The target is a bacterial DUF1273 domain-containing protein: MNIFSVSFFGHRQIDNPLHIESQLEEIISSLLKREEYIEFLVGRDGEFDQLVSSTIRRCKRRIRDDNSALIWVMPYPTAEFRDNEDSFRDYYDEIEICEQAATTHYKSAFQIRNRVMVDRSDLVILYVEHPSGGAYQTFGYVQKSGKKFINLAAEE

The starting design is an 88-residue minibinder: MSIEERLTEAVEEVFAAAEEGGDRERLRRALERVLSLRPEFEAAGLSELSSGIFRNAAYVLALVDSPRSARKLERFRRIYERWLAERR

This is the structural model for those sequences.
Amino acid sequence: MNIFSVSFFGHRQIDNPLHIESQLEEIISSLLKREEYIEFLVGRDGEFDQLVSSTIRRCKRRIRDDNSALIWVMPYPTAEFRDNEDSFRDYYDEIEICEQAATTHYKSAFQIRNRVMVDRSDLVILYVEHPSGGAYQTFGYVQKSGKKFINLAAEE
Amino acid sequence: MSIEERLTEAVEEVFAAAEEGGDRERLRRALERVLSLRPEFEAAGLSELSSGIFRNAAYVLALVDSPRSARKLERFRRIYERWLAERR
């Protein structure tokens, strides 16, 4: 069985969530219908990440709920996670701690987590329209690596 | 014994293997046993109703040597319980 892994990175603030959501729905729905099993690798770093997660959950309920895992990959556990673990485990299918990120300096942890997610993925979905921030840095890594990607900001 | 009863027995062996404290070879064999039933379900026209079991068993098997397999088994159990409930 082939497991198809896809990761998502975008800006902490997004201006056009309905349009972005429509683009995400098309891609996520196609994957759910086409692939045997999908790992959806997400962060929880800002508005794009939360929009991705909510869109994946809605598509799974609408199409099928048994051929994918919505996986929150965090760079390290936080007090918020520990205090609300049951709620997060109800929301996400799986929660992973990126061990490489967890053993590094906290300022680098998010970029290391992002790179591990990119390396693991067959496809990277991005929303990057500004040449700044963590998503932009991750986009640079994706381009250098030769990994297959779609930048939703460019698809407009 | 019906193919559905054989699938139930095979899945219960997965959980028994998981509870016996990390006998990964027993767990691997149990997951392979589950997957070996997939062609019979396809031949019986029952593939869609049971596909979640087979897809998630394959997912756990692909990661059986990973320390993260325990989380995958929790998800597998929820899929199985849903399948059982739908058959009542």

The target's site combines strand residues (Ile3, Tyr37, Glu39, Glu94, Glu96) with loops bearing Met1, Glu36, Arg64, Asp65, Asp66 and Asp93. The binder meets this largely acidic surface mainly through helices 3 and 4. All structures and binding outcomes here are computed, not measured. Each variant is compared with the parent, the best design so far.

Problem: Is predicted binding enhanced by p.Tyr59Glu?

Solution: No, it is greatly diminished. On binder helix 3, Tyr59 rests against target Ile3, Tyr37 and Glu39 and hydrogen-bonds to Glu39. The variant cannot be placed reliably, plausibly because it trades that ring for a negative charge beside an acid.

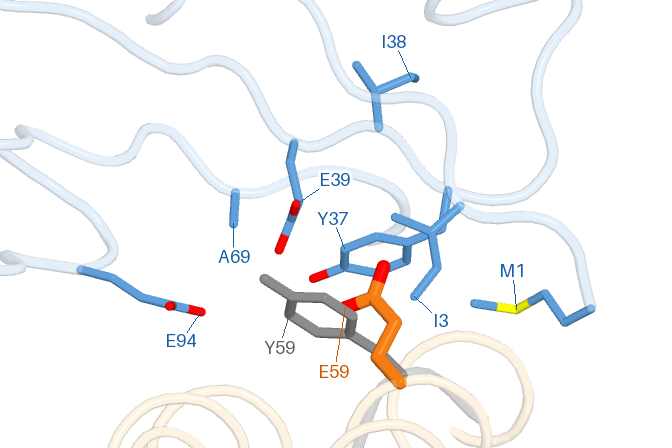
Position 59 in p.Tyr59Glu, overlaid on the parent's pose, with the old side chain gray, the new orange, and target residues including Ile3, Tyr37 and Glu39 blue. In every panel, a dashed line is a polar contact in that particular model; the text counts only contacts that most of the models share.

Problem: Is p.Leu63Lys expected to bind more strongly than the parent?

Solution: Yes, much more strongly, and it becomes the parent. Leu63 on binder helix 3 only grazes target Glu39, whereas lysine forms a salt bridge with it, despite lying near target Arg120. Binder Tyr59 also gains contact with target Met1. Either adding lysine or removing leucine could be responsible.

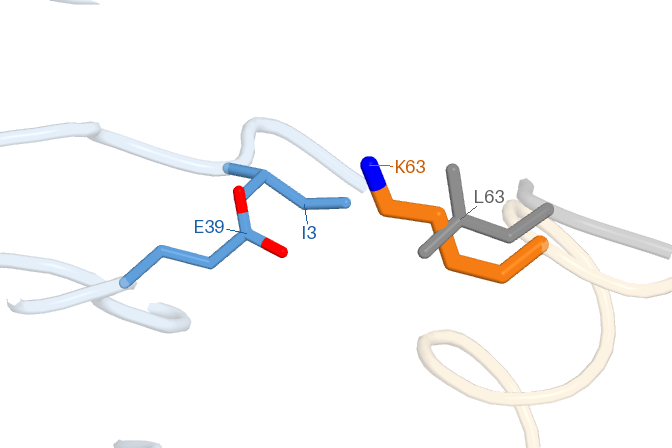
The p.Leu63Lys substitution beside target Ile3 and Glu39.

Problem: Does p.Arg71Pro leave predicted affinity intact?

Solution: No, it drops sharply. Arg71 on binder helix 4 lies against target Arg89 and hydrogen-bonds to the backbone of target Asp93. No dependable binding arrangement emerges with proline, which lacks arginine's reach and may distort the helix.

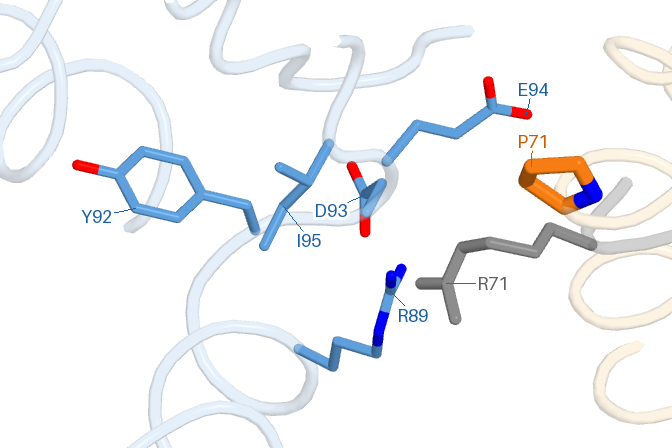
The p.Arg71Pro variant on the parent's pose, near target Arg89, Asp93 and Glu94.

Problem: Is p.Tyr59Val likely to strengthen modelled binding?

Solution: No, it probably weakens it greatly. Valine still touches target Met1 and Tyr37 but loses Ile3 and Glu39, and the salt bridge from binder Lys63 disappears. A small hydrophobic group apparently cannot replace tyrosine's broad ring and hydroxyl.

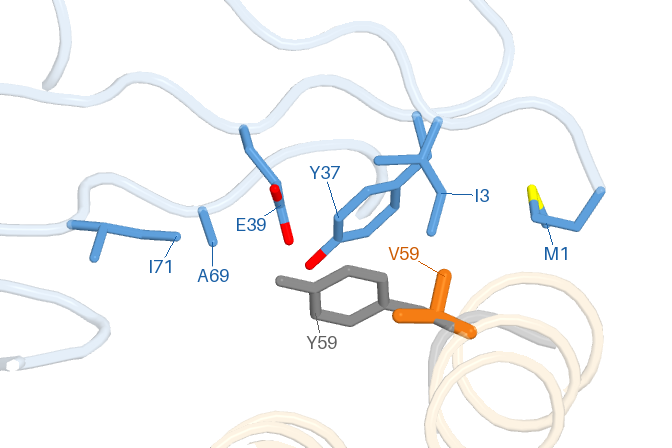
The p.Tyr59Val substitution among target Met1, Ile3, Tyr37 and Glu39.

Problem: Does p.Lys63Gly enhance computed binding?

Solution: No, it is essentially unaltered, and the parent keeps lysine. Glycine gives up the bridge to target Glu39, while binder Arg55 gains one to target Asp66. That may compensate, or the earlier gain may owe more to losing leucine than to adding a charge.

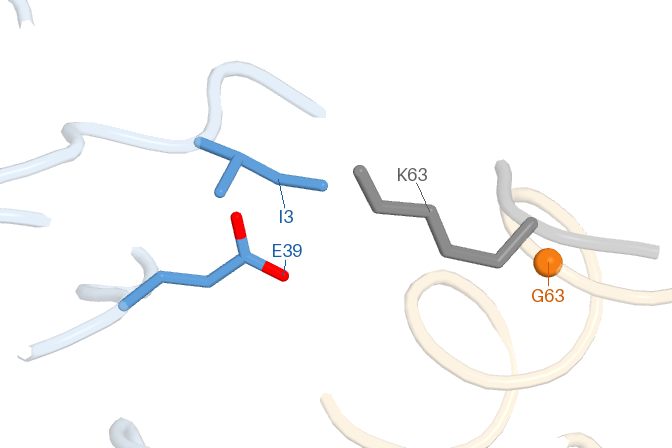
The p.Lys63Gly substitution beside target Ile3 and Glu39.

Problem: Is p.Arg38Tyr a stronger predicted binder than the parent?

Solution: No, it is far weaker. Arg38 on binder helix 2 pairs with target Glu36, whereas neutral tyrosine makes no lasting contact. Binder Arg82 also loses its bridge to target Asp65. These losses seem to outweigh new contacts elsewhere.

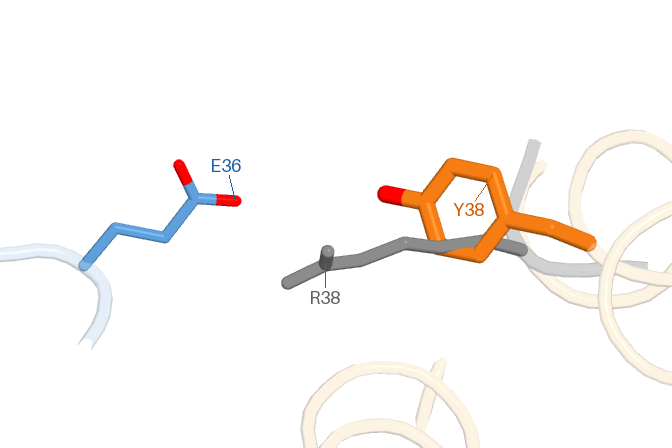
The p.Arg38Tyr substitution near target Glu36.

Problem: Does modelled affinity remain intact with p.Arg55Glu?

Solution: No, it drops. Arg55 on binder helix 3 touches target Asn67 and sits near the positive target Arg64. Glutamate instead approaches the negative target Glu36, which loses its bridge to binder Arg38. One repulsion appears to be exchanged for a costlier one.

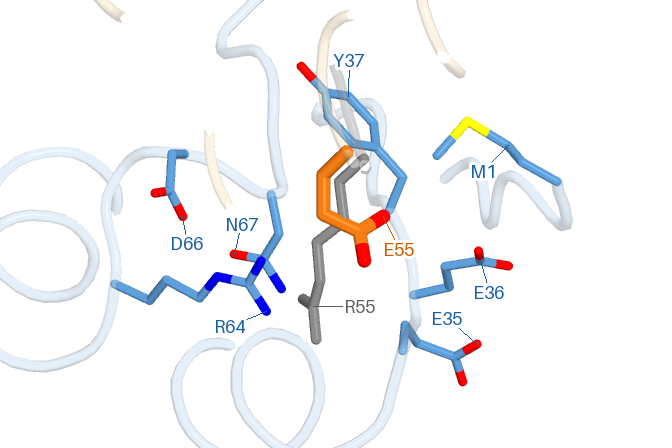
The p.Arg55Glu substitution among target Glu36, Arg64 and Asn67.

Problem: Is p.Arg75Lys expected to strengthen binding?

Solution: No, it is probably neutral, and arginine stays. Arg75 on binder helix 4 forms a salt bridge with target Asp93 and hydrogen-bonds to the target's Tyr37 and Ser68 backbone. Lysine loses the Tyr37 bond but keeps the others and adds one to the target's Asp65 backbone. Either long, positive side chain seems to serve.

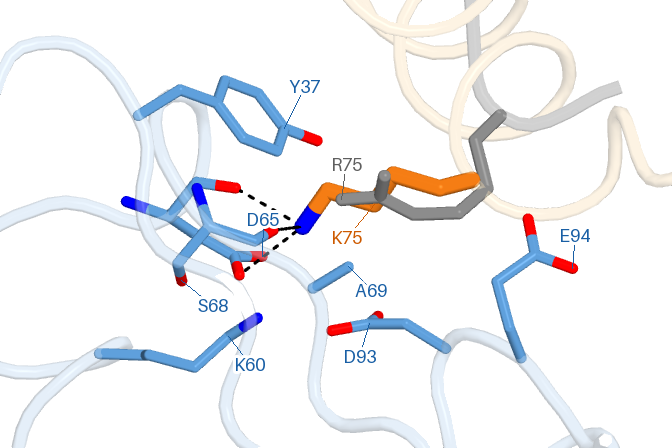
The p.Arg75Lys substitution among target Tyr37, Asp65, Ser68 and Asp93.

Problem: Is computed binding enhanced by p.Arg75Tyr?

Solution: No, it is severely diminished, and the variant's placement on the target is uncertain. Tyrosine can donate a hydrogen bond, but it cannot reproduce arginine's charge pairing with target Asp93, which may be the critical loss.

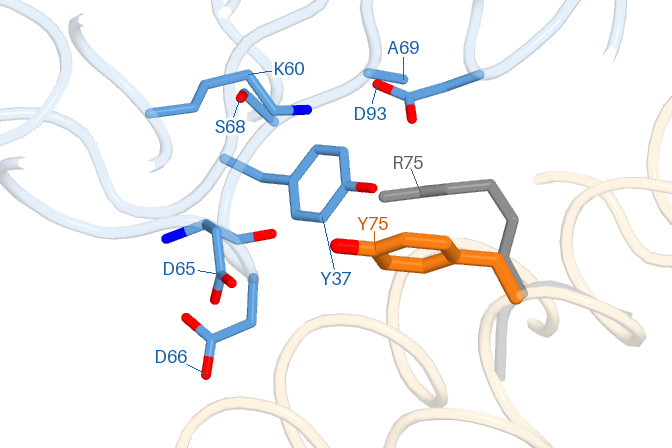
The p.Arg75Tyr variant on the parent's pose, near target Tyr37, Ser68 and Asp93.

Problem: Is p.Arg75Phe modelled as a stronger binder than the parent?

Solution: No, it is much weaker. Phenylalanine leans on target Asp93 without arginine's salt bridge or hydrogen bonds. Together, the substitutions at binder position 75 suggest that a flexible, positive side chain matters more than bulk.

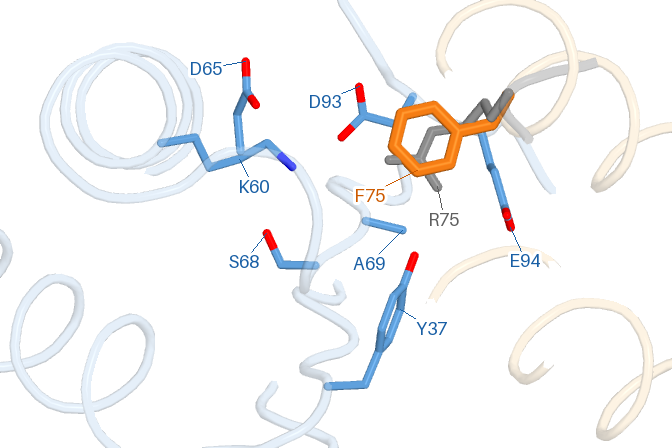
The p.Arg75Phe substitution among target Tyr37, Ser68 and Asp93.

Problem: Does p.Arg55Lys preserve predicted affinity?

Solution: No, it falls steeply. Lysine leaves arginine's contact with target Asn67 and forms salt bridges with target Asp65 and Asp93, but the whole binder sits differently. Those bridges do not explain the decline, and the altered pose may simply fit less well.

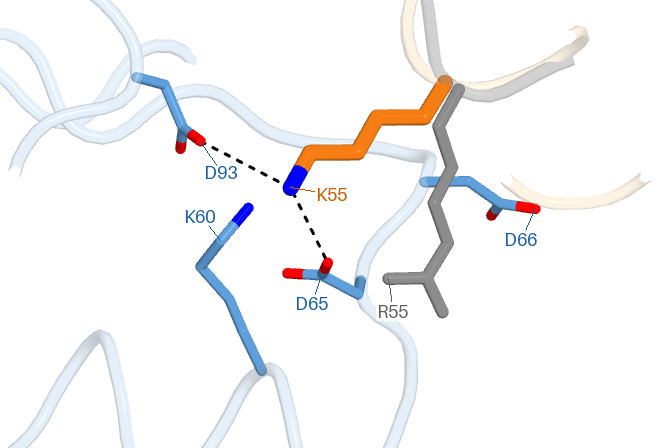
The p.Arg55Lys substitution, with the parent overlaid on the new pose, near target Lys60, Asp65, Asp66 and Asp93.

Problem: Is p.Arg55Ile likely to strengthen computed binding?

Solution: Yes, likely, and this variant becomes the parent. Isoleucine settles against target Tyr37 and removes the positive charge near target Arg64, which regains a hydrogen bond from binder Ser51. Binder Arg68 loses its bridge to target Glu96. Among neighbours of both charges, nonpolar packing seems to suit position 55 better than any charged residue tried.

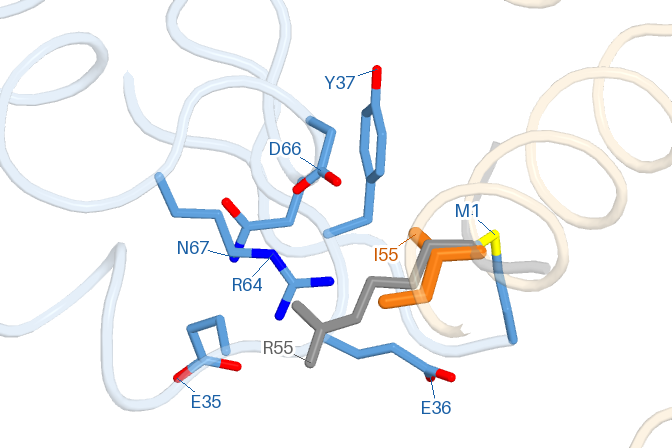
The p.Arg55Ile substitution among target Tyr37, Arg64 and Asn67.

Problem: Does p.Gly52Lys enhance modelled binding?

Solution: No, it is greatly diminished. Gly52 on binder helix 3 just brushes target Arg64 and Asp66. Lysine contacts Asp66 and pairs with target Asp65, but binder Ser51 and Arg75 lose their hydrogen bond to Arg64 and salt bridge to target Asp93, respectively. The added bulk may displace more useful interactions.

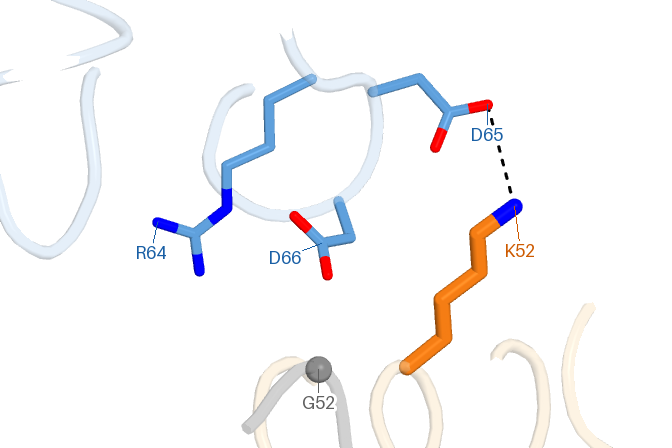
The p.Gly52Lys substitution beside target Arg64, Asp65 and Asp66.

Problem: With Ile55 now in the binder, is p.Arg71Pro predicted to bind more strongly than the parent?

Solution: No, far more weakly. Arginine lies against target Arg89 and Glu94, while proline scarcely reaches target Glu94 and Ile95. Further along helix 4, binder Ile79 loses contact with target Asp66, consistent with a disturbed helix.

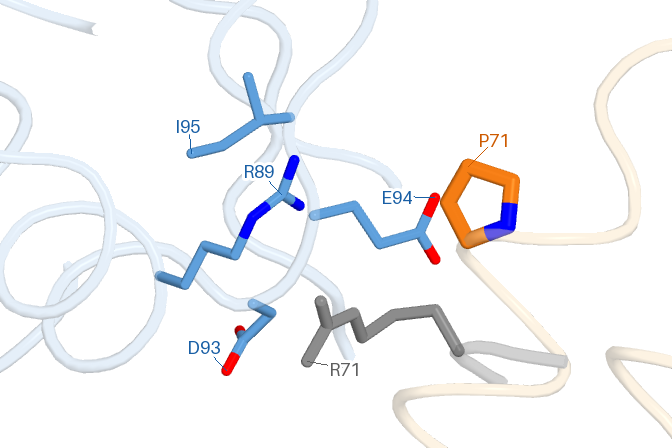
The p.Arg71Pro substitution near target Arg89, Glu94 and Ile95.

Problem: Does p.Asn56Asp leave computed affinity intact?

Solution: No, it drops heavily. Asn56 on binder helix 3 hydrogen-bonds to the backbone of target Asp66, whereas aspartate merely skims target Tyr37. Despite its similar shape, aspartate lacks the amide donor and brings negative charge to an acidic loop, and both probably contribute.

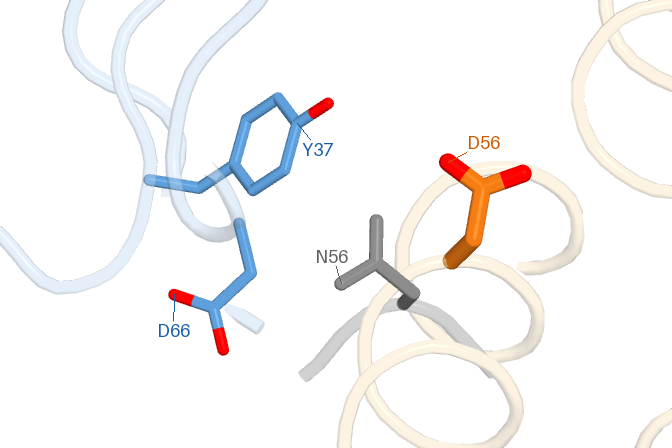
The p.Asn56Asp substitution near target Tyr37 and Asp66.

The best design overall is p.Arg55Ile + p.Leu63Lys, predicted to bind far better than the starting design: MSIEERLTEAVEEVFAAAEEGGDRERLRRALERVLSLRPEFEAAGLSELSSGIFINAAYVLAKVDSPRSARKLERFRRIYERWLAERR

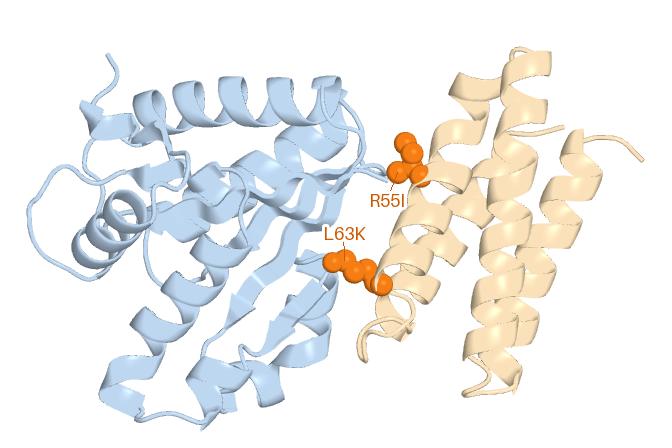
The final complex, with the target pale blue, the binder pale orange, and binder Ile55 and Lys63 as orange spheres.

The predictions favor a binder that covers the target's small nonpolar patch and offers positive charges to the surrounding acids. On binder helix 3, that means tyrosine at 59 against target Met1, Ile3, Tyr37 and Glu39, nonpolar isoleucine at 55 against Tyr37, an amide at 56 for the target's Asp66 backbone, and glycine rather than lysine at 52. At 63, lysine and glycine both appear preferable to leucine.

On binder helix 4, they favor arginine or lysine at 75, facing target Asp93, and arginine over proline at 71. Binder Lys72 and Arg82 pair with target Glu94 and Asp65, though no variant tests them. Arginine is also preferred to tyrosine at binder position 38, although its salt bridge is absent from the final model.

The predictions disfavor acids at binder positions 55, 56 and 59, lysine at 55, valine at 59 and aromatic rings at 75. A new salt bridge is no guarantee of improvement, especially when it comes with a shifted pose or the loss of existing contacts.